Biochemist: The target is a regulatory protein from Streptomyces, and the chain we have may be only one domain of it. Target sequence: MDWTELLKDLADAVELRNRRVASLRTAGSTVAELAAQALAAGAPDAPLRRILATMEPMIEHERRPQQSTTAPEPPTAPPRYSLTEACAKKILPWTAPTARKYMRGHSPRRGIPVPTGSLEGQATRYTEDELTTWLSAWQQQVDAPPDRPDR
The starting binder is a minibinder of 78 residues. Starting sequence: SRKLVEGALRALKILDDEMGFSPDQKEMVKKLERAYNTKSRKEFNKLIEQAEDFVEEFSGIVKFFMKLAIKNLKRLRQ

Structure prediction before any mutation:
């Protein structure tokens, strides 16, 4: 097969994937809204639980229920923390709400790359190295001068 | 909007029973419940701002229920 044809097919596959990802996000919102509406209208918990249990676990972080037989991660893997845990362990010097605000880019120091973290089940967690790197960059920056009234 | 907040919060309790929420997921639910029940606009605005930052840590269907609750809480106080 000619490589130019392969590149066209690849671009089409990427576009299809992107459309399906967008469709999954819309479907997730629809499931949440319909489930909430049904409960508000007096639906019992059991039928709703049964329907939600049929959801395909192919969404990235909903794959596989937590498995009791899954081997624990090797002891050499670095531990991961939520922002709540990182603040409690004083890896970060802020309160958890402040750390989350700064993770969203609402820090008095601008232009500081935030850590990506990794999904662990249904939440994002960070290694100490990711958090320390972020904090070091934050500490080396100065507060942005106010160029408009504080919000 | 009130009905959707109540439905979303009940759905979150069902999911907690099914899969067991982490301490952070439980804290988020408590924050949303407090935002629903508070009579203080100042406390409500603080709780919603914090919830909007917090929800971005979560993923999957749980995040969609949390976002639905936030959206409809904001509608109730407009």
């Amino acid at each position: 097969m000619d490589w130019t044809e392969l590149l066209k097919d690849l671009a089409d596959a990427v576009e299809l994937r992107n459309r399906r990802v967008a469709s999954l996000r819309t479907a997730g919102s629809t499931v949440a809204e319909l489930a909430a509406q049904a409960l508000a209208a007096g639906a019992p918990d059991a039928p709703l639980r049964r329907i939600l249990a049929t959801m395909e676990p192919m969404i990235e972080h909903e794959r596989r229920p937590q498995q009791s037989t899954t081997a624990p991660e090797p002891p050499t893997a670095p531990p991961r923390y939520s922002l709540t845990e990182a603040c409690a362990k004083k890896i970060l010097p802020w309160t958890a709400p402040t750390a989350r605000k700064y993770m969203r880019g609402h820090s008095p120091r601008r232009g500081i790359p935030v850590p990506t973290g990794s999904l662990e089940g249904q939440a994002t967690r960070y290694t100490e190295d990711e958090l320390t790197t972020w904090l070091s960059a934050w500490q080396q920056q100065v507060d942005a001068p106010p160029d408009r009234p504080d919000r | 909007s009130r009905k959707l907040v109540e439905g979303a919060l009940r759905a979150l309790k069902i999911l907690d029973d099914e899969m067991g929420f982490s301490p952070d997921q439980k804290e988020m639910v408590k924050k949303l419940e407090r935002a629903y029940n508070t009579k203080s606009r100042k406390e409500f605005n603080k709780l919603i701002e914090q919830a909007e930052d917090f929800v971005e840590e979560f993923s999957g269907i749980v995040k969609f229920f949390m976002k639905l609750a936030i959206k409809n809480l904001k509608r109730l106080r407009q």
Which part of the target does it sit on?

Structural biologist: Mostly a helical surface. One stretch, from R25 to A40, is rich in small residues such as G28, A32, A35 and A36. Around it lie arginines, R49, R100 and R104 among them, and an edge with L119, Q122, A123 and T124. The binder covers this with four helices and a short loop before the last one. Keep in mind that the structures are modelled and the binding calls rest on how good each interface is predicted to look; no experiment stands behind either.

Biochemist: Let's begin on the binder's helix 1, where M19 packs against the target's Q122. How would you characterise the binding outcome of M19S?

Structural biologist: Unchanged binding, by prediction, so the incumbent stays. S19 has no steady contact with the target, and K3 elsewhere in the binder loses its packing on A40. Serine is probably too small to replace methionine's contact, but that contact seems to be worth little.

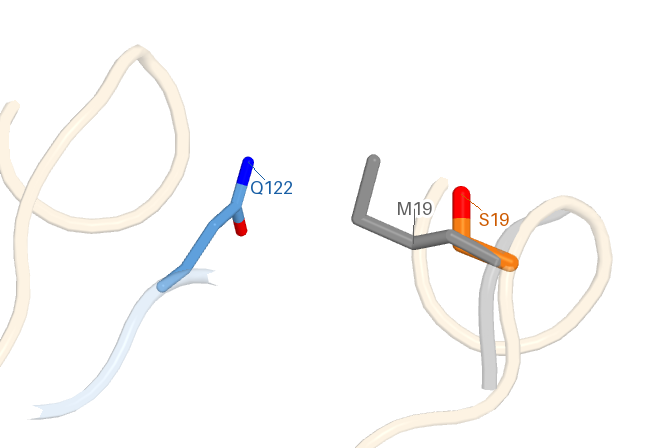
M19S in close-up, with the old side chain in gray, the new one in orange and the target's Q122 in blue. Here and below, any dashes link polar atoms that lie close in one sampled model; the text follows the consensus of the predictions, so the two can differ.

Biochemist: The next variant carries two mutations, K3Q in helix 1 and S59D in the loop. K3 packs on the target's A40, while S59 packs on Q122 and pairs with it backbone to backbone. What do they do to binding together?

Structural biologist: They are predicted to weaken it, and the incumbent is kept. The model gives no trustworthy placement for either new side chain, so the new contacts can't be read. One possibility is that the added negative charge at 59 sits badly in a tight backbone pairing, but nothing here separates the two mutations.

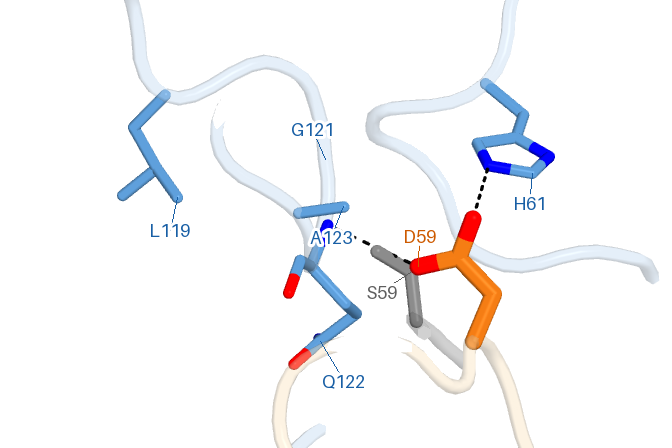
Close-up of S59D, drawn with the target's H61, L119, G121, Q122 and A123.

Biochemist: On to helix 3. The binder's E57 forms a salt bridge with the target's R100, packs on R100 and L83, and bonds with T124 through its backbone. Compared with the incumbent, does E57L improve binding?

Structural biologist: No, binding is predicted to decline, so E57 remains. The model can't place L57 with confidence. Leucine has no charge to offer R100, which probably matters more than any extra grease beside L83.

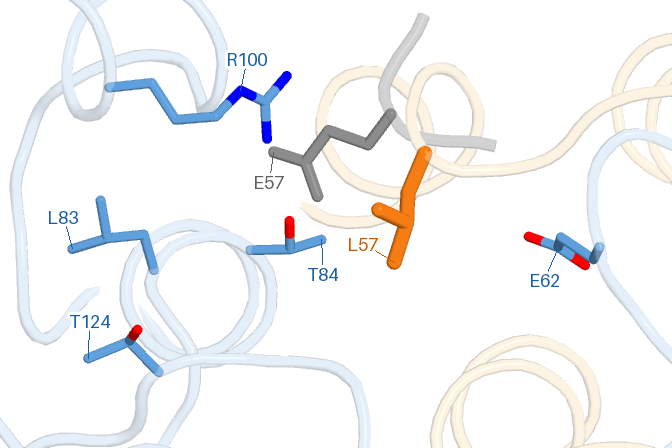
Close-up of E57L with the target residues E62, L83, T84, R100 and T124.

Biochemist: E57Q keeps nearly the same size and stays polar, but drops the charge. Which describes it better, a stronger binder than the incumbent or a weaker one?

Structural biologist: A weaker one, on the predictions, and it isn't carried forward. Again there is no reliable pose to read. Since glutamine is so close to glutamate in size, the likeliest loss is the negative charge facing R100.

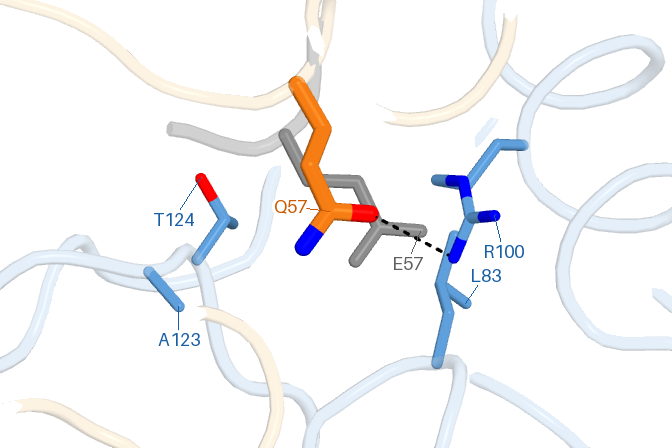
Close-up of E57Q, showing L83, R100, A123 and T124 of the target.

Biochemist: Back in helix 1, L4 packs on the target's A36 and Q37. Is L4V likely to gain or lose affinity?

Structural biologist: Likely neither; the predicted affinity holds, and the incumbent stays. V4 only grazes A36, and K3 again lets go of A40. Valine is still greasy but shorter, which would explain the thinner contact. The prediction appears to tolerate that loss.

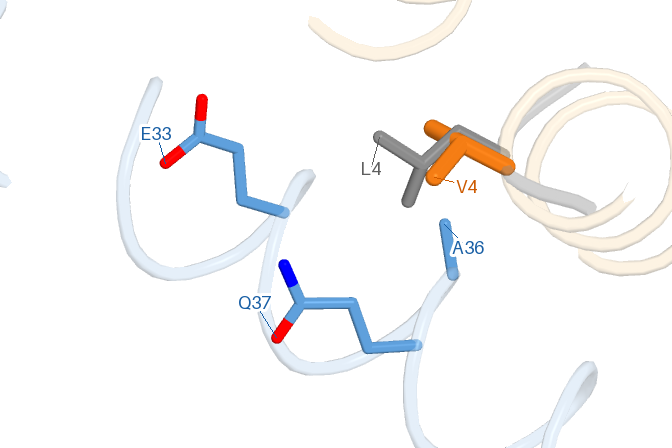
Close-up of L4V beside E33, A36 and Q37 of the target.

Biochemist: One more at position 57: E57H, which puts an aromatic ring where the glutamate meets R100. What would you expect of it?

Structural biologist: Expect weaker binding, according to the model. The incumbent keeps its glutamate. H57 has no dependable pose either. Histidine can't supply glutamate's negative charge, and if protonated it would tend to repel R100. Leucine, glutamine and histidine differ in size and polarity, but all three lack that charge.

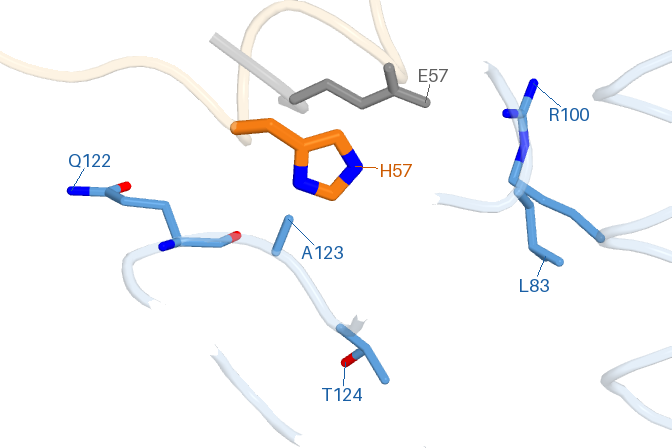
Close-up of E57H with the target's L83, R100, Q122, A123 and T124.

Biochemist: Next door in the loop, F58 packs on the target's A123. Characterise F58H for me.

Structural biologist: Impaired binding, as predicted, so F58 stays. H58 isn't placed confidently. Histidine keeps a ring, but a smaller and more polar one, probably a poorer partner for the methyl group of an alanine.

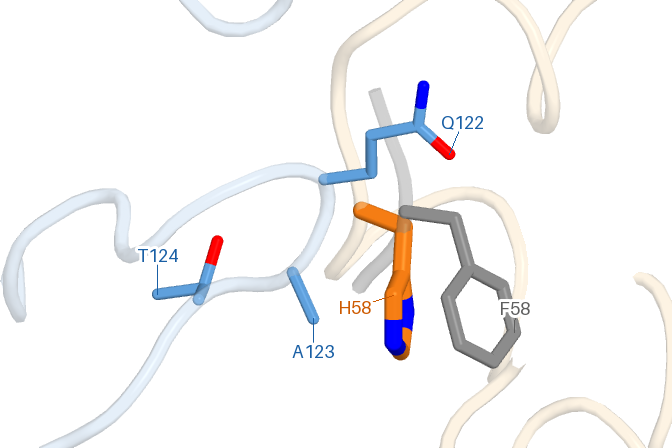
F58H in close-up, the variant laid onto the earlier design's pose, with Q122, A123 and T124 of the target.

Biochemist: Another pair: E52D in helix 3, where E52 just brushes the target's R104, and S59N in the loop, where S59 pairs with Q122. What does this variant do to binding?

Structural biologist: Nothing notable; predicted binding holds steady, and the incumbent is retained. D52 still only brushes R104. N59 keeps the backbone pairing with Q122 and now packs on L119, though K3 loses A40. Both swaps are conservative, which fits the flat result.

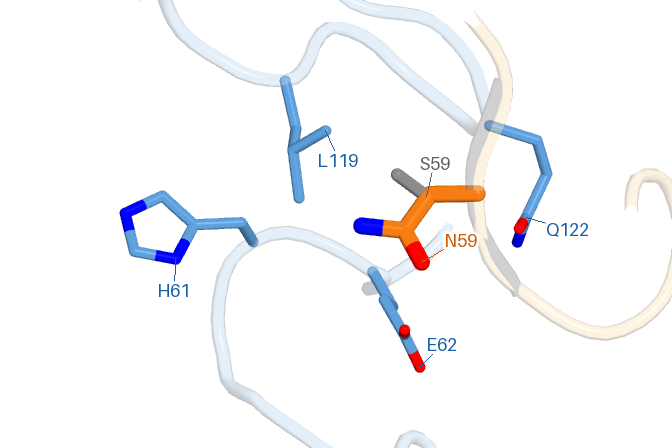
Close-up of S59N, with H61, E62, L119 and Q122 of the target drawn.

Biochemist: D53, also in helix 3, has a salt bridge with the target's R104 and packs on R100 and R104. Does D53W improve on the incumbent?

Structural biologist: No, binding is predicted to decline, and D53 is kept. W53 has no pose worth trusting. Tryptophan is much larger and brings no negative charge to a patch with two arginines, which is probably a poor trade.

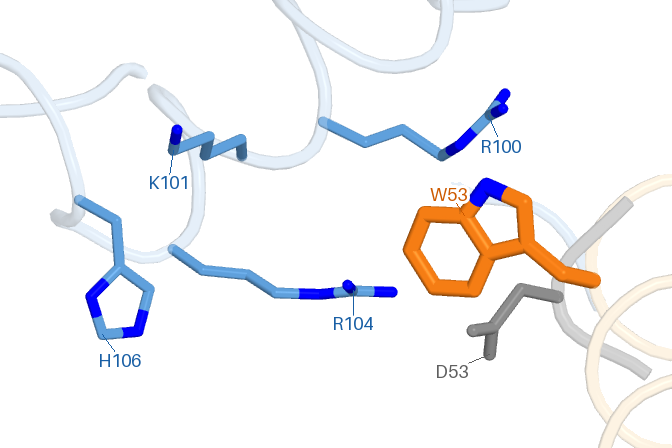
Close-up of D53W near the target's R100, K101, R104 and H106.

Biochemist: Returning to M19 and its contact with Q122, take M19A. Is it a stronger binder than the incumbent, or a weaker one?

Structural biologist: Neither; it is predicted to bind equivalently, so M19 stays for now. A19 makes no steady contact, much like S19. Elsewhere, the backbone of E52 gains a hydrogen bond to R104, with no visible benefit overall. Methionine's packing here again looks dispensable.

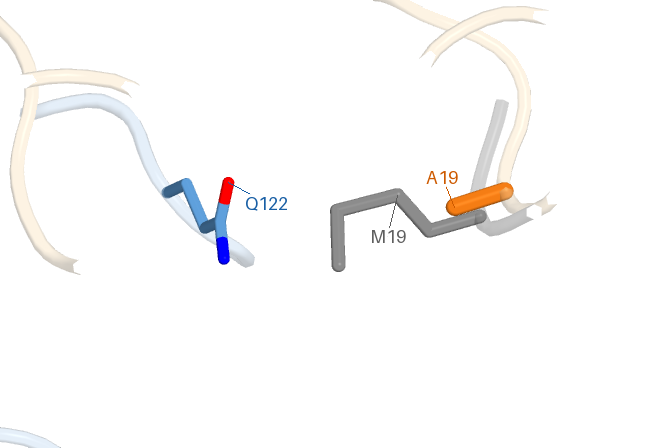
Close-up of M19A and the target's Q122.

Biochemist: In helix 4, F65 packs on the target's A32 and A35. Is F65W likely to gain affinity or lose it?

Structural biologist: Likely to lose affinity, the model says, and the incumbent keeps F65. W65 can't be placed with confidence. Both residues are aromatic and greasy, so size is the plainest difference; the bulkier ring may not fit against this surface.

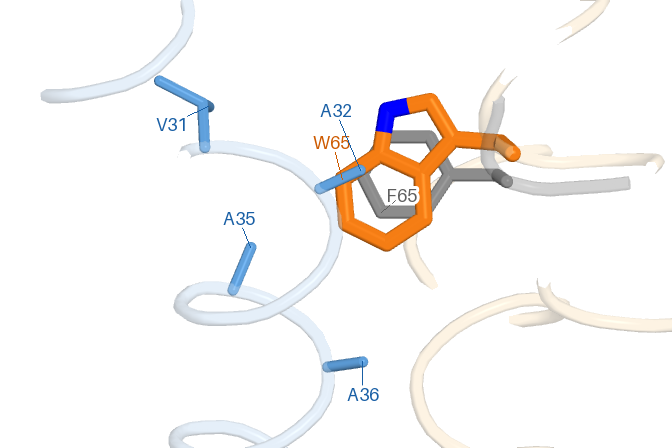
Close-up of F65W with V31, A32, A35 and A36 of the target.

Biochemist: In helix 1, E18 packs on the target's R49 and forms a salt bridge with it. Suppose E18I is applied, giving up that charge. What would you expect?

Structural biologist: Expect stronger binding, by prediction; E18I joins the incumbent. I18 still packs on R49 and now reaches L52 and A53 too. A greasy side chain probably suits those neighbours better than a charged one. Other contacts shift as well: I14 reaches L48, F65 reaches V31, and K71 forms a salt bridge with E33, while L4 loses A36.

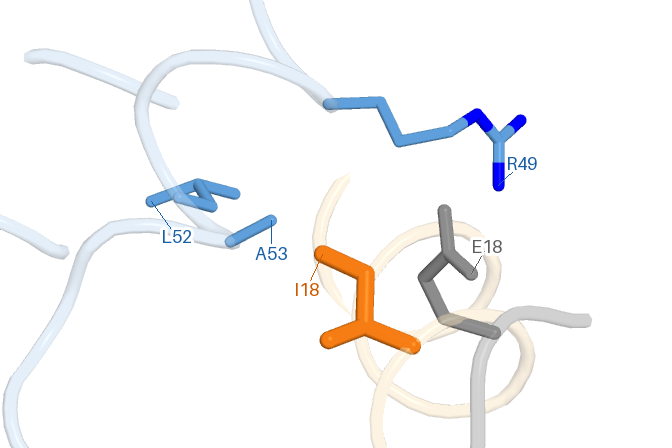
Close-up of E18I against R49, L52 and A53 of the target.

Biochemist: With I18 in place, look at A8, also in helix 1, which just skims the target's A36. How does A8Y turn out?

Structural biologist: Improved binding, again by prediction, and A8Y is carried forward. Y8 packs on A32, E33 and A36. Its large aromatic side chain probably covers surface that alanine was too small to reach. L4 also regains A36. On the other side of the ledger, R10 loses a hydrogen bond to the backbone of A43, F65 loses L52, and L68 trades A32 for S29.

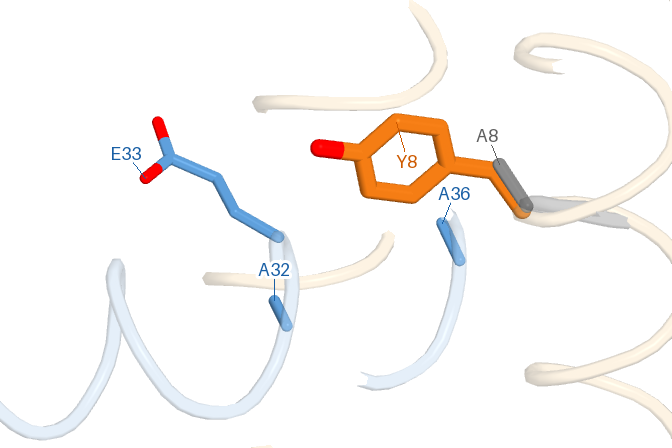
Close-up of A8Y with A32, E33 and A36 of the target.

Biochemist: Now M19Q together with S59N. M19 still packs on Q122, and S59 now packs on L119 while holding its backbone pairing with Q122. What does the pair do to binding?

Structural biologist: It weakens binding greatly, by prediction, and neither mutation is kept. Q19 finds no steady contact, N59 scarcely meets L119, and the pairing with Q122 is gone. Losing that pairing may be much of the trouble, but the two mutations can't be told apart here.

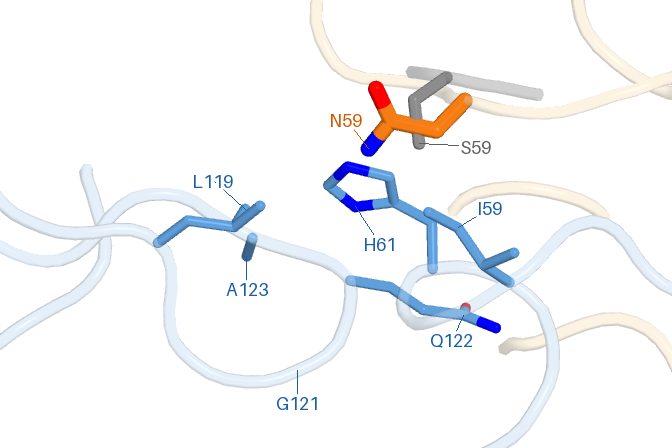
Close-up of S59N in this variant, with the target's I59, H61, L119, G121, Q122 and A123.

Biochemist: S59N comes up again, this time with D24E in helix 2. D24 hydrogen-bonds to the target's S82 and T84. Does this version improve on the incumbent?

Structural biologist: No, predicted binding declines sharply, so D24 and S59 both stay. E24 keeps its bond to S82 but merely packs on T84, and Y8 loses E33. N59 retains both the packing on L119 and the pairing with Q122. Those modest changes don't explain so large a drop.

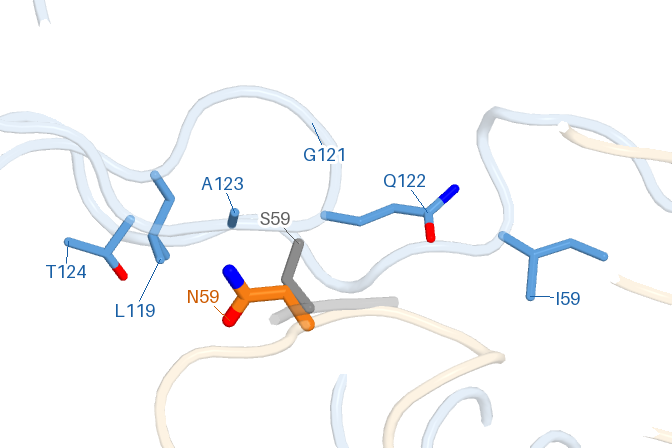
Close-up of S59N in this variant, with I59, L119, G121, Q122, A123 and T124 of the target.

Biochemist: What about G7A with I18E, both in helix 1? G7 lightly touches the target's A36, L39 and A40, and I18E restores the original glutamate. Stronger than the incumbent, or weaker?

Structural biologist: A far weaker one, on the predictions, and the incumbent is unchanged. A7 actually packs on A36, L39 and A40, and E18 recovers its salt bridge with R49. But the packing on L52 and A53 goes, as do Y8's contact with E33 and I14's with L48. Losing the greasy side chain at 18 probably contributes, though G7A may share the blame.

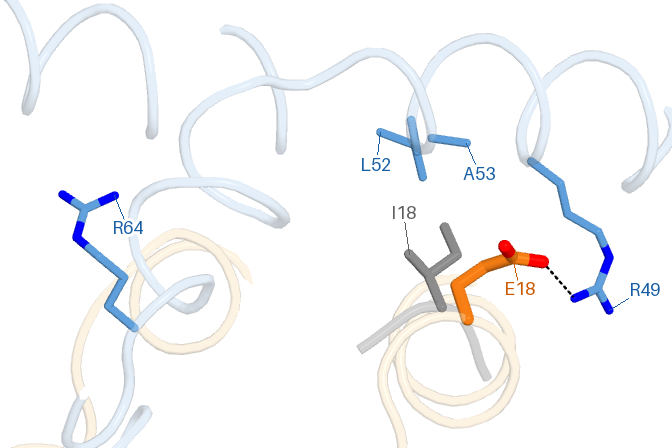
Close-up of I18E with R49, L52, A53 and R64 of the target.

Biochemist: M19Q again, now paired with K31L in helix 2. K31 has no steady contact with the target. Is this variant likely to gain or lose affinity?

Structural biologist: Likely to gain affinity, as modelled, and both mutations enter the incumbent. Q19 now hydrogen-bonds to Q122, a sensible match of polar side chains. L31 touches nothing on the target, so the contacts don't show what it contributes. Nearby, E57 drops R100 and takes up Y126, while E27 picks up a salt bridge with R100.

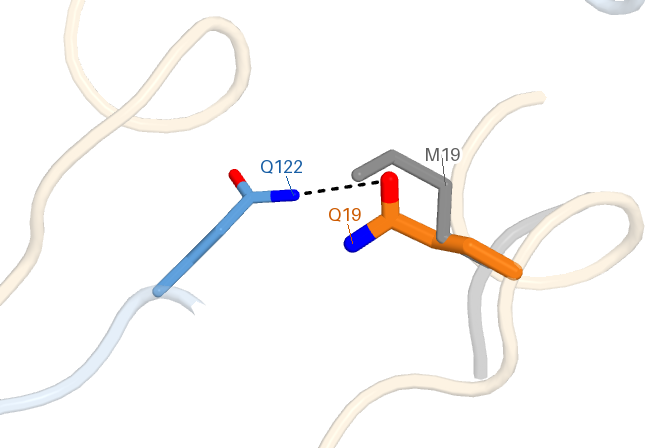
Close-up of M19Q and the target's Q122.

Biochemist: So where does that leave the best design?

Structural biologist: It is this last variant, carrying A8Y, E18I, M19Q and K31L, and it is predicted to bind far more strongly than the starting design. Final sequence: SRKLVEGYLRALKILDDIQGFSPDQKEMVKLLERAYNTKSRKEFNKLIEQAEDFVEEFSGIVKFFMKLAIKNLKRLRQ

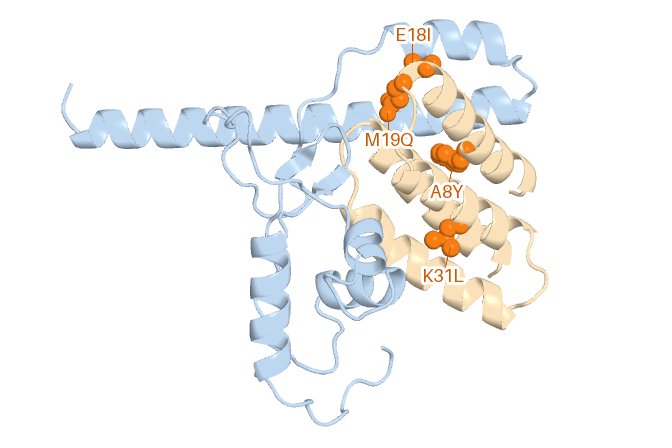
The whole final complex, with the target in pale blue, the binder in pale orange, and the side chains that differ from the start as orange spheres.

Biochemist: What, then, does this target want from a binder?

Structural biologist: The predictions favor greasy and aromatic side chains over the helical surface. Isoleucine at 18 covers L52 and A53, and tyrosine at 8 covers A32 and A36. Phenylalanine looks best kept at 65 and 58, since the one replacement tried at each is predicted to be worse.

Near the arginines they favor negative charge. Glutamate at 57 outdoes leucine, glutamine and histidine, and in the final model it pairs with R64 while E27 takes R100. Aspartate at 53 faces R104, and tryptophan does poorly there. Charge isn't a rule for every arginine, though: beside R49, position 18 does better greasy.

Some positions are forgiving. Valine does as well as leucine at 4, and serine or alanine as well as methionine at 19. Glutamine at 19 appears in one much weaker pair and one stronger pair, so its value depends on company, and K31L's share is unknown.

I'd leave S59 alone. Asparagine there is harmless in one pair but present in two much weaker ones, and aspartate sits in a weaker pair; none of these isolates it. D24 deserves similar caution, because its only replacement came alongside S59N.